A minibinder against a bacterial stress-response A/B barrel domain-containing protein

Our target is a bacterial stress-response A/B barrel domain-containing protein, with this sequence: MISHMVLLKCRNDVPEQQLTAMFDALAALVNKIPGLESYCGGENNSPEGIARGYTHAFYMQFADAQSRDNYLPHPDHEVVKKLIAAVLEDCNEPVLVIDF

The starting minibinder is: GYSEEELEAMVEELTELAKEVVYEELGEELDEDSAEVEYDYDKSLKRHQLFVYFGFEDEDGDEIKVYIFYDPDEDEVIYLLIIAKNYYNLFYQR

Structure prediction before any mutation:
């Protein structure tokens, strides 16, 4: 089982519906990507004040490393990467990825 | 920016585009009354943006979502995204 965790620095002027489109597209991958077993994502609502500028996140769970590896070049993943790129802040390290 | 009348005309044109694509790709009829519209100016990209969303059900009761992101300054559909039970596609025209 592989946990795929992604943190995003999204611009504060992105239309709400554009962010919704991105998260809807990510959520729909559960029904389309073999071995992608679960998804959640949304806005960072932590009150601790240590988010370091990361405004949003999503989390995916894969059955195994092979399923995660097959996802990375998948055509539907390429679609969501374009949607993600469109909302990112122009800054240092706008995307942080941890797999475990 | 754009007047209310100009925006309404744009939304009408984008709705006709959505109707055409949804029928052509899915054989379904777009629910025009489901439209949600957002208009703003993106300071980072220095452009106006019009976002039109439709959320409705097909004849089997399964959800269809259609997103149109439009640049009125360049008169260009940035993308049109359709998410349905057995359909997932992005039409990208930039």
């Amino acid at each position: 089982m592989i946990s795929h965790m992604v943190l995003l620095k999204c611009r504060n002027d992105v239309p709400e519906q554009q962010l919704t489109a991105m998260f809807d597209a990510l959520a729909a991958l559960v029904n389309k990507i073999p071995g992608l077993e679960s998804y959640c994502g949304g806005e960072n609502n932590s009150p601790e004040g240590i988010a370091r500028g990361y405004t949003h996140a999503f989390y995916m769970q894969f059955a195994d490393a092979q399923s995660r590896d097959n996802y990375l070049p998948h055509p539907d993943h390429e679609v969501v990467k374009k949607l993600i790129a469109a909302v990112l802040e122009d800054c240092n390290e706008p995307v942080l990825v941890i797999d475990f | 920016g754009y007047s209310e009348e100009e925006l309404e005309a744009m939304v009408e044109e984008l709705t006709e585009l959505a109707k055409e694509v949804v029928y052509e790709e899915l054989g379904e009829e777009l629910d025009e009354d489901s439209a949600e519209v957002e208009y703003d100016y993106d300071k980072s990209l220095k452009r106006h943006q019009l976002f039109v969303y439709f959320g409705f059900e097909d004849e089997d009761g399964d959800e269809i979502k259609v997103y149109i992101f439009y640049d009125p300054d360049e008169d260009e559909v940035i993308y049109l995204l359709i998410i349905a039970k057995n359909y997932y596609n992005l039409f990208y025209q930039r």

All the structures and binding effects we discuss are predicted by computation, and none is measured at the bench.

We begin with Y67→K, at a binder tyrosine that rests against the target's A21 and D24 and hydrogen-bonds to D24. The variant is predicted to bind far worse than the start, which remains our parent. No reliable pose emerges, but a positive charge apparently cannot stand in for the ring and its hydroxyl.

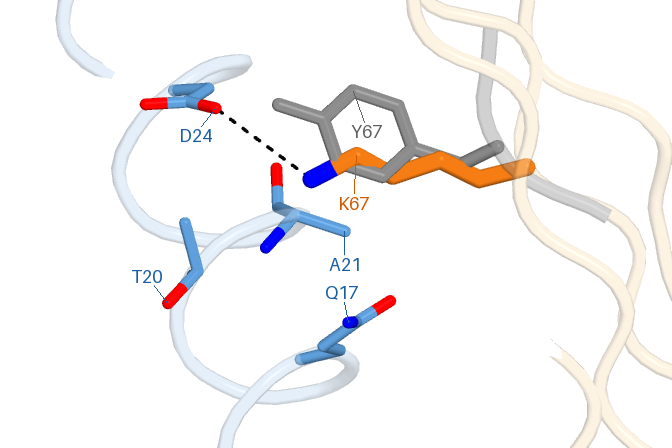
Y67→K beside target Q17, T20, A21 and D24, with the old side chain gray, the new one orange and target residues blue. Each close-up shows one of several predicted models, with close polar atoms joined by dashes; only those that persist from model to model count as bonds in the text.

Next, F69→L replaces a ring lying against the target's Q18. Predicted binding is essentially unchanged, so the parent stays. Leucine only grazes target Q18 and A86, which suggests that the ring's packing adds little.

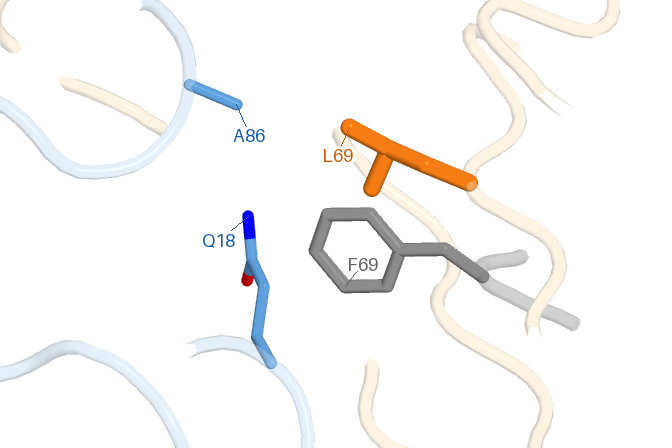
F69→L with target Q18 and A86.

The binder's I83 sits against D24 and A25 on a target helix. With I83→F, the predicted effect is negative. The complex cannot be modelled with confidence, so we can only suspect that the ring fits poorly here.

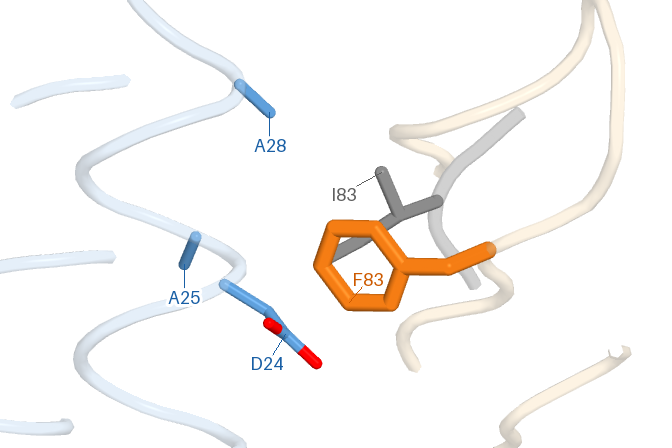
I83→F with target D24, A25 and A28.

Now consider Y88→L, where the tyrosine touches the target's A25, A28, K32, D76 and V79. This variant is predicted to bind better and becomes the parent. Leucine keeps K32, D76 and V79, while binder L81 gains target A21 and L83, and binder L90 trades target V79 for K82. The smaller side chain may let the sheet settle against the target's helices.

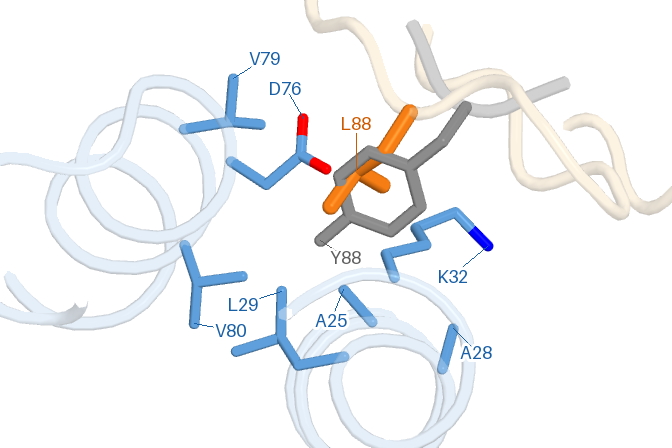
Y88→L among target A25, A28, K32, D76 and V79.

Y67→V removes the tyrosine that, in this parent, touches target A21 and hydrogen-bonds to D24. Binding is predicted to be weaker. Valine hardly reaches A21 and has no hydroxyl for D24, which probably accounts for the loss.

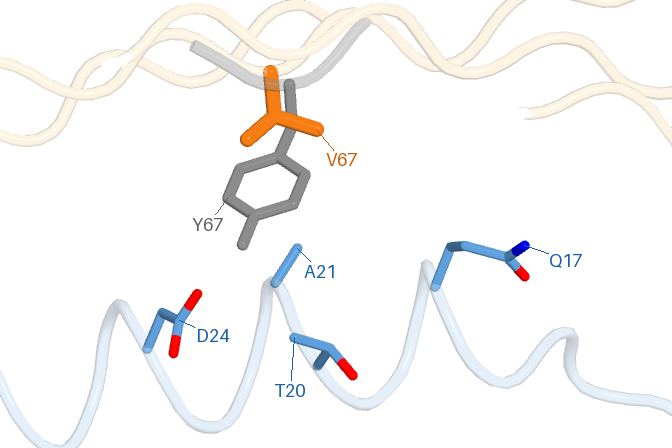
Y67→V with target Q17, T20, A21 and D24.

With A84→I, we change an alanine whose backbone hydrogen-bonds to the target's K32. The predicted effect is strongly negative. Isoleucine makes no lasting contact, binder K85 also loses its backbone bond to K32, and binder L81 and I83 lose target A21 and A25, respectively. The added bulk seems to disturb how the whole strand sits.

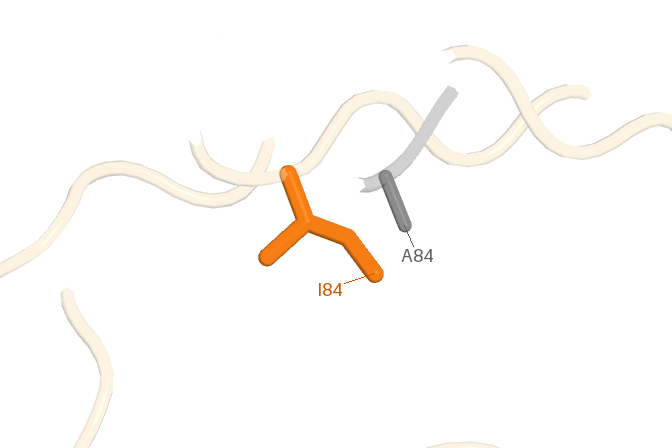
A84→I, with no target residue near enough to draw.

L81→G removes a side chain that lies against the target's A21 and L83. This variant is predicted to bind much more weakly. The pose shifts, and glycine has no stable contact with the target. The leucine likely serves as a hydrophobic anchor, and glycine may also loosen the strand.

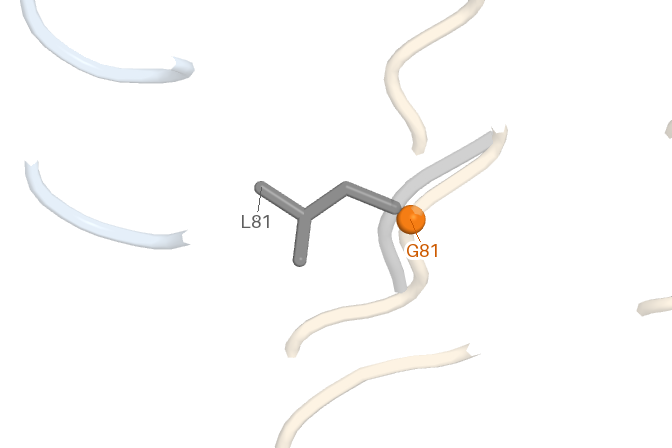
L81→G, with the parent overlaid on the variant's pose and no target residue in drawing range.

Back at the isoleucine touching target D24 and A25, we have I83→M. It is predicted to bind worse. Methionine keeps both contacts, but binder L81 loses target A21. Perhaps a flexible chain supports the neighboring packing less well than a compact, branched one.

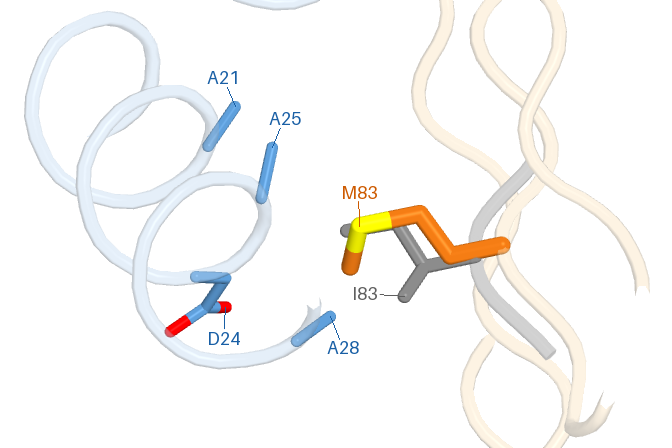
I83→M with target A21, D24, A25 and A28.

Y67→I again replaces the tyrosine that meets target A21 and bonds to D24. The predicted effect is negative. Like valine, isoleucine only brushes A21, so hydrophobicity seems no substitute for the tyrosine's reach and hydrogen bond.

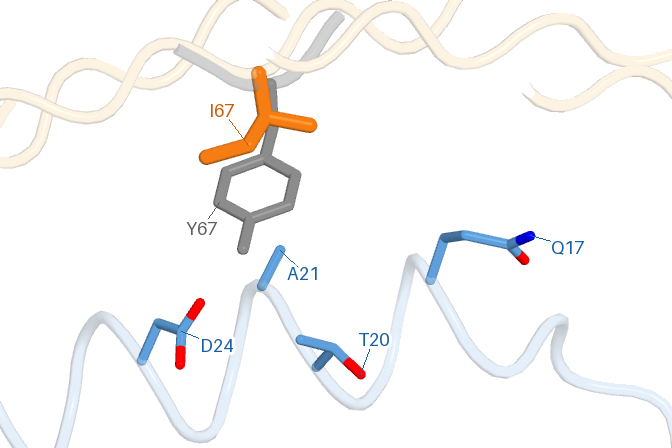
Y67→I with target Q17, T20, A21 and D24.

Another binder tyrosine, Y79, leans on the target's L83. With Y79→I, the binder is predicted to bind far worse. It adopts a different pose, in which isoleucine has no persistent partner. The long aromatic side chain may help set the binder's orientation.

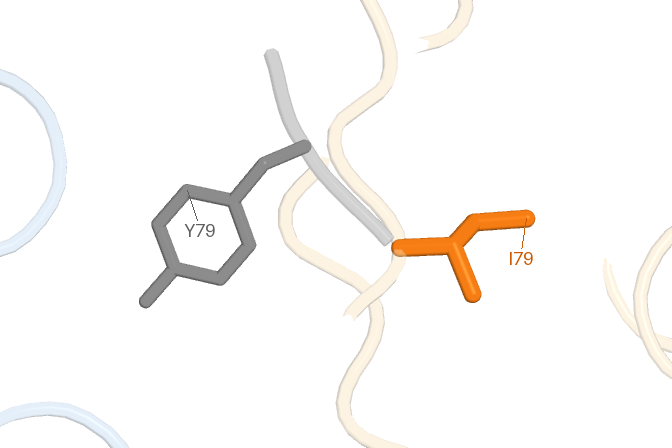
Y79→I, with the parent overlaid on the variant's pose and no target residue close enough to show.

L90→K puts a charge where leucine touches the target's K82 and L83. We get weaker predicted binding. The lysine retains only K82, so the likely costs are lost hydrophobic contact and two positive charges side by side.

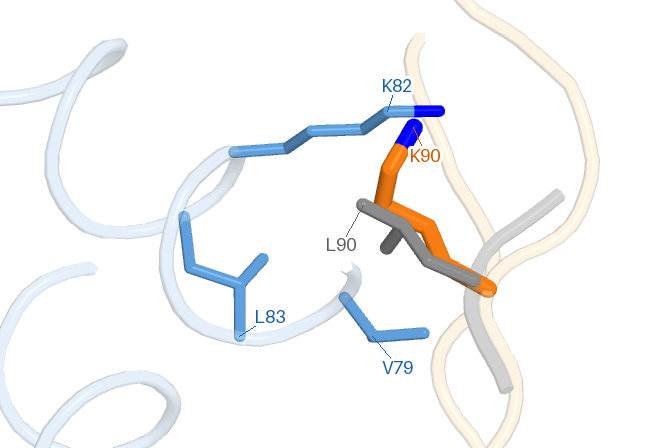
L90→K with target V79, K82 and L83.

What about I83→K, at the isoleucine resting on target D24 and A25? This variant is predicted to bind worse. Lysine does form a salt bridge with D24, but in a different pose and without touching A25. The charge pair apparently fails to make up for isoleucine's fit.

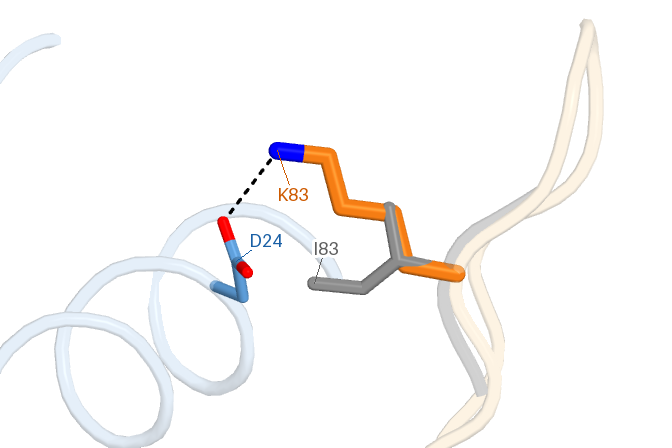
I83→K with target D24, the parent overlaid on the variant's pose.

Y87→K changes a residue that only skims the target's K32. The predicted effect is neutral, and we keep the parent. Lysine is just as marginal a contact, suggesting that this side chain matters little to the interface.

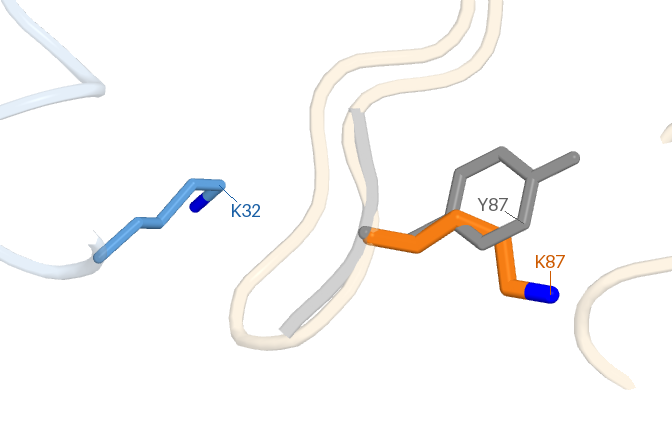
Y87→K with target K32.

F69→D puts a carboxylate in place of the ring against target Q18. The variant is predicted to bind far more tightly, and it becomes the parent, with L88 carried along. Aspartate hydrogen-bonds to Q18, while binder E36 gains a bond to target Q17 and binder E38 one to the backbone of target E16. The backbone bonds from binder A84 and K85 to target K32 disappear, so they seem dispensable. Since leucine made no real difference here, the likely benefit is a polar partner for the glutamine's amide.

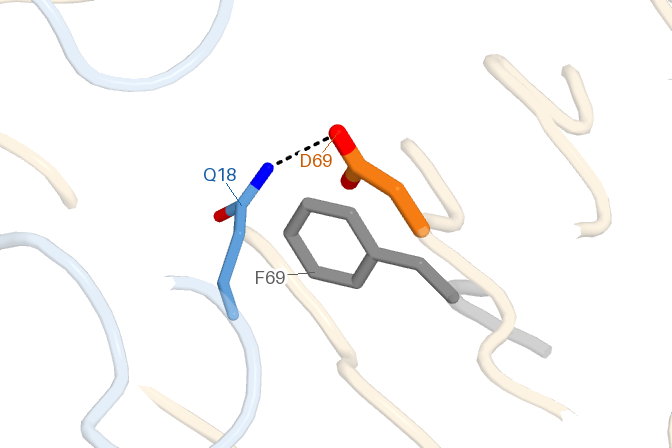
F69→D with target Q18.

Then comes K65→Y, at a lysine that lies against the target's D24 and forms a salt bridge with it. Predicted binding weakens. Tyrosine scarcely meets D24, and binder E36 loses its bond to target Q17. The missing charge pair is the simplest explanation.

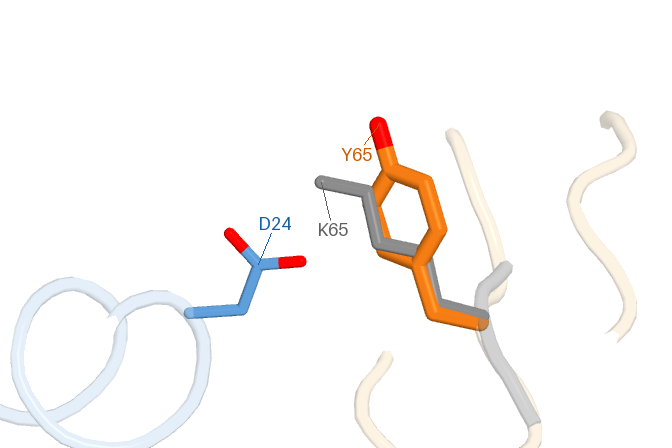
K65→Y with target D24.

D42→S alters an aspartate that forms a salt bridge with R11 in a target loop but also presses against the like-charged D13. This variant is predicted to bind better and takes over as parent. Serine hydrogen-bonds to D13, as does binder S44, and binder Q93 gains a bond to target K82. Turning repulsion into hydrogen bonding appears to outweigh the lost salt bridge.

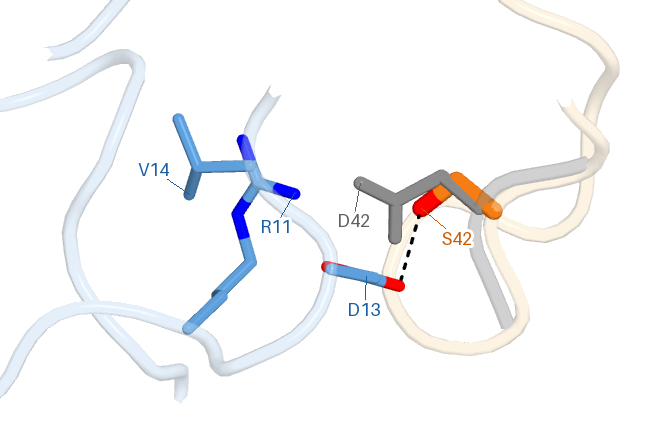
D42→S with target R11, D13 and V14.

N86→D changes a binder loop residue in glancing contact with the target's N31 and K32. It is predicted to bind about as well as the parent, which we retain. Aspartate stays equally peripheral, probably too loosely placed to profit from K32's charge.

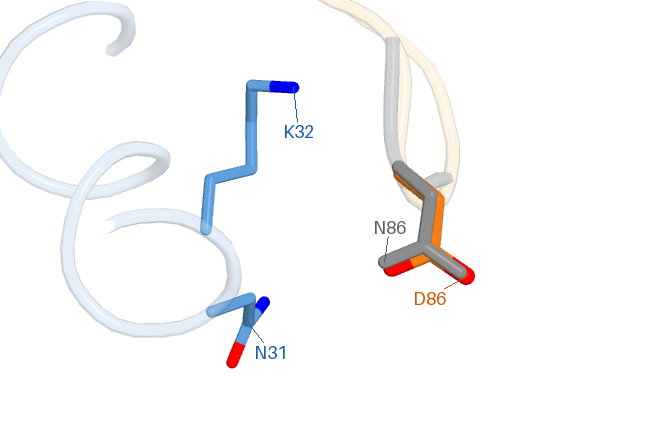
N86→D with target N31 and K32.

The best design of the series carries D42→S/F69→D/Y88→L and is predicted to bind far better than the start, with a confidently modelled interface. Its sequence is: GYSEEELEAMVEELTELAKEVVYEELGEELDEDSAEVEYDYSKSLKRHQLFVYFGFEDEDGDEIKVYIDYDPDEDEVIYLLIIAKNYLNLFYQR

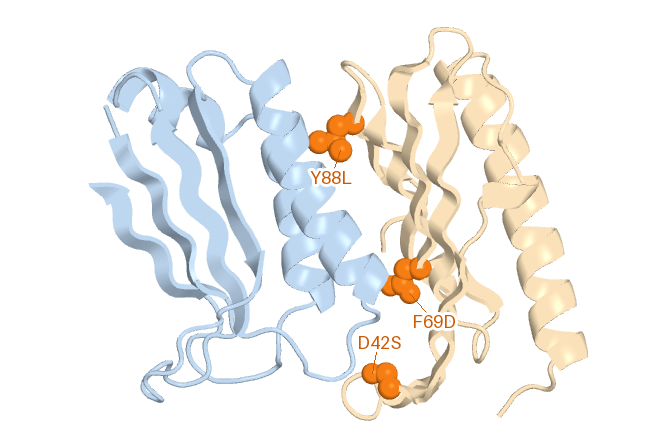
The final complex, with the target pale blue, the binder pale orange and the side chains of D42→S/F69→D/Y88→L as orange spheres.

So what does this target want? Along its helices, the predictions favor hydrophobic side chains of moderate size: binder L81 on target A21 and L83, binder I83 on D24 and A25, binder L88 among A25, K32, D76 and V79, and binder L90 on V79 and K82. They also favor the reach of tyrosine at binder position 79, which in the final design touches target L83 and bonds to Q18.

Around that patch, they favor well-matched polar partners. Target D24 takes a salt bridge from binder K65 and a hydrogen bond from binder Y67. Target Q18 prefers aspartate at binder position 69, and target D13 a small, neutral donor at 42. Binder E36 and E38 add bonds around target E16 and Q17.

The predictions argue against an acid beside target D13, a lysine facing target K82, extra bulk at binder positions 84 or 88, and longer or aromatic replacements for binder I83. They also argue against giving up the binder's K65, Y67, Y79 or L81, whereas its positions 86 and 87 appear to tolerate the charges tried there.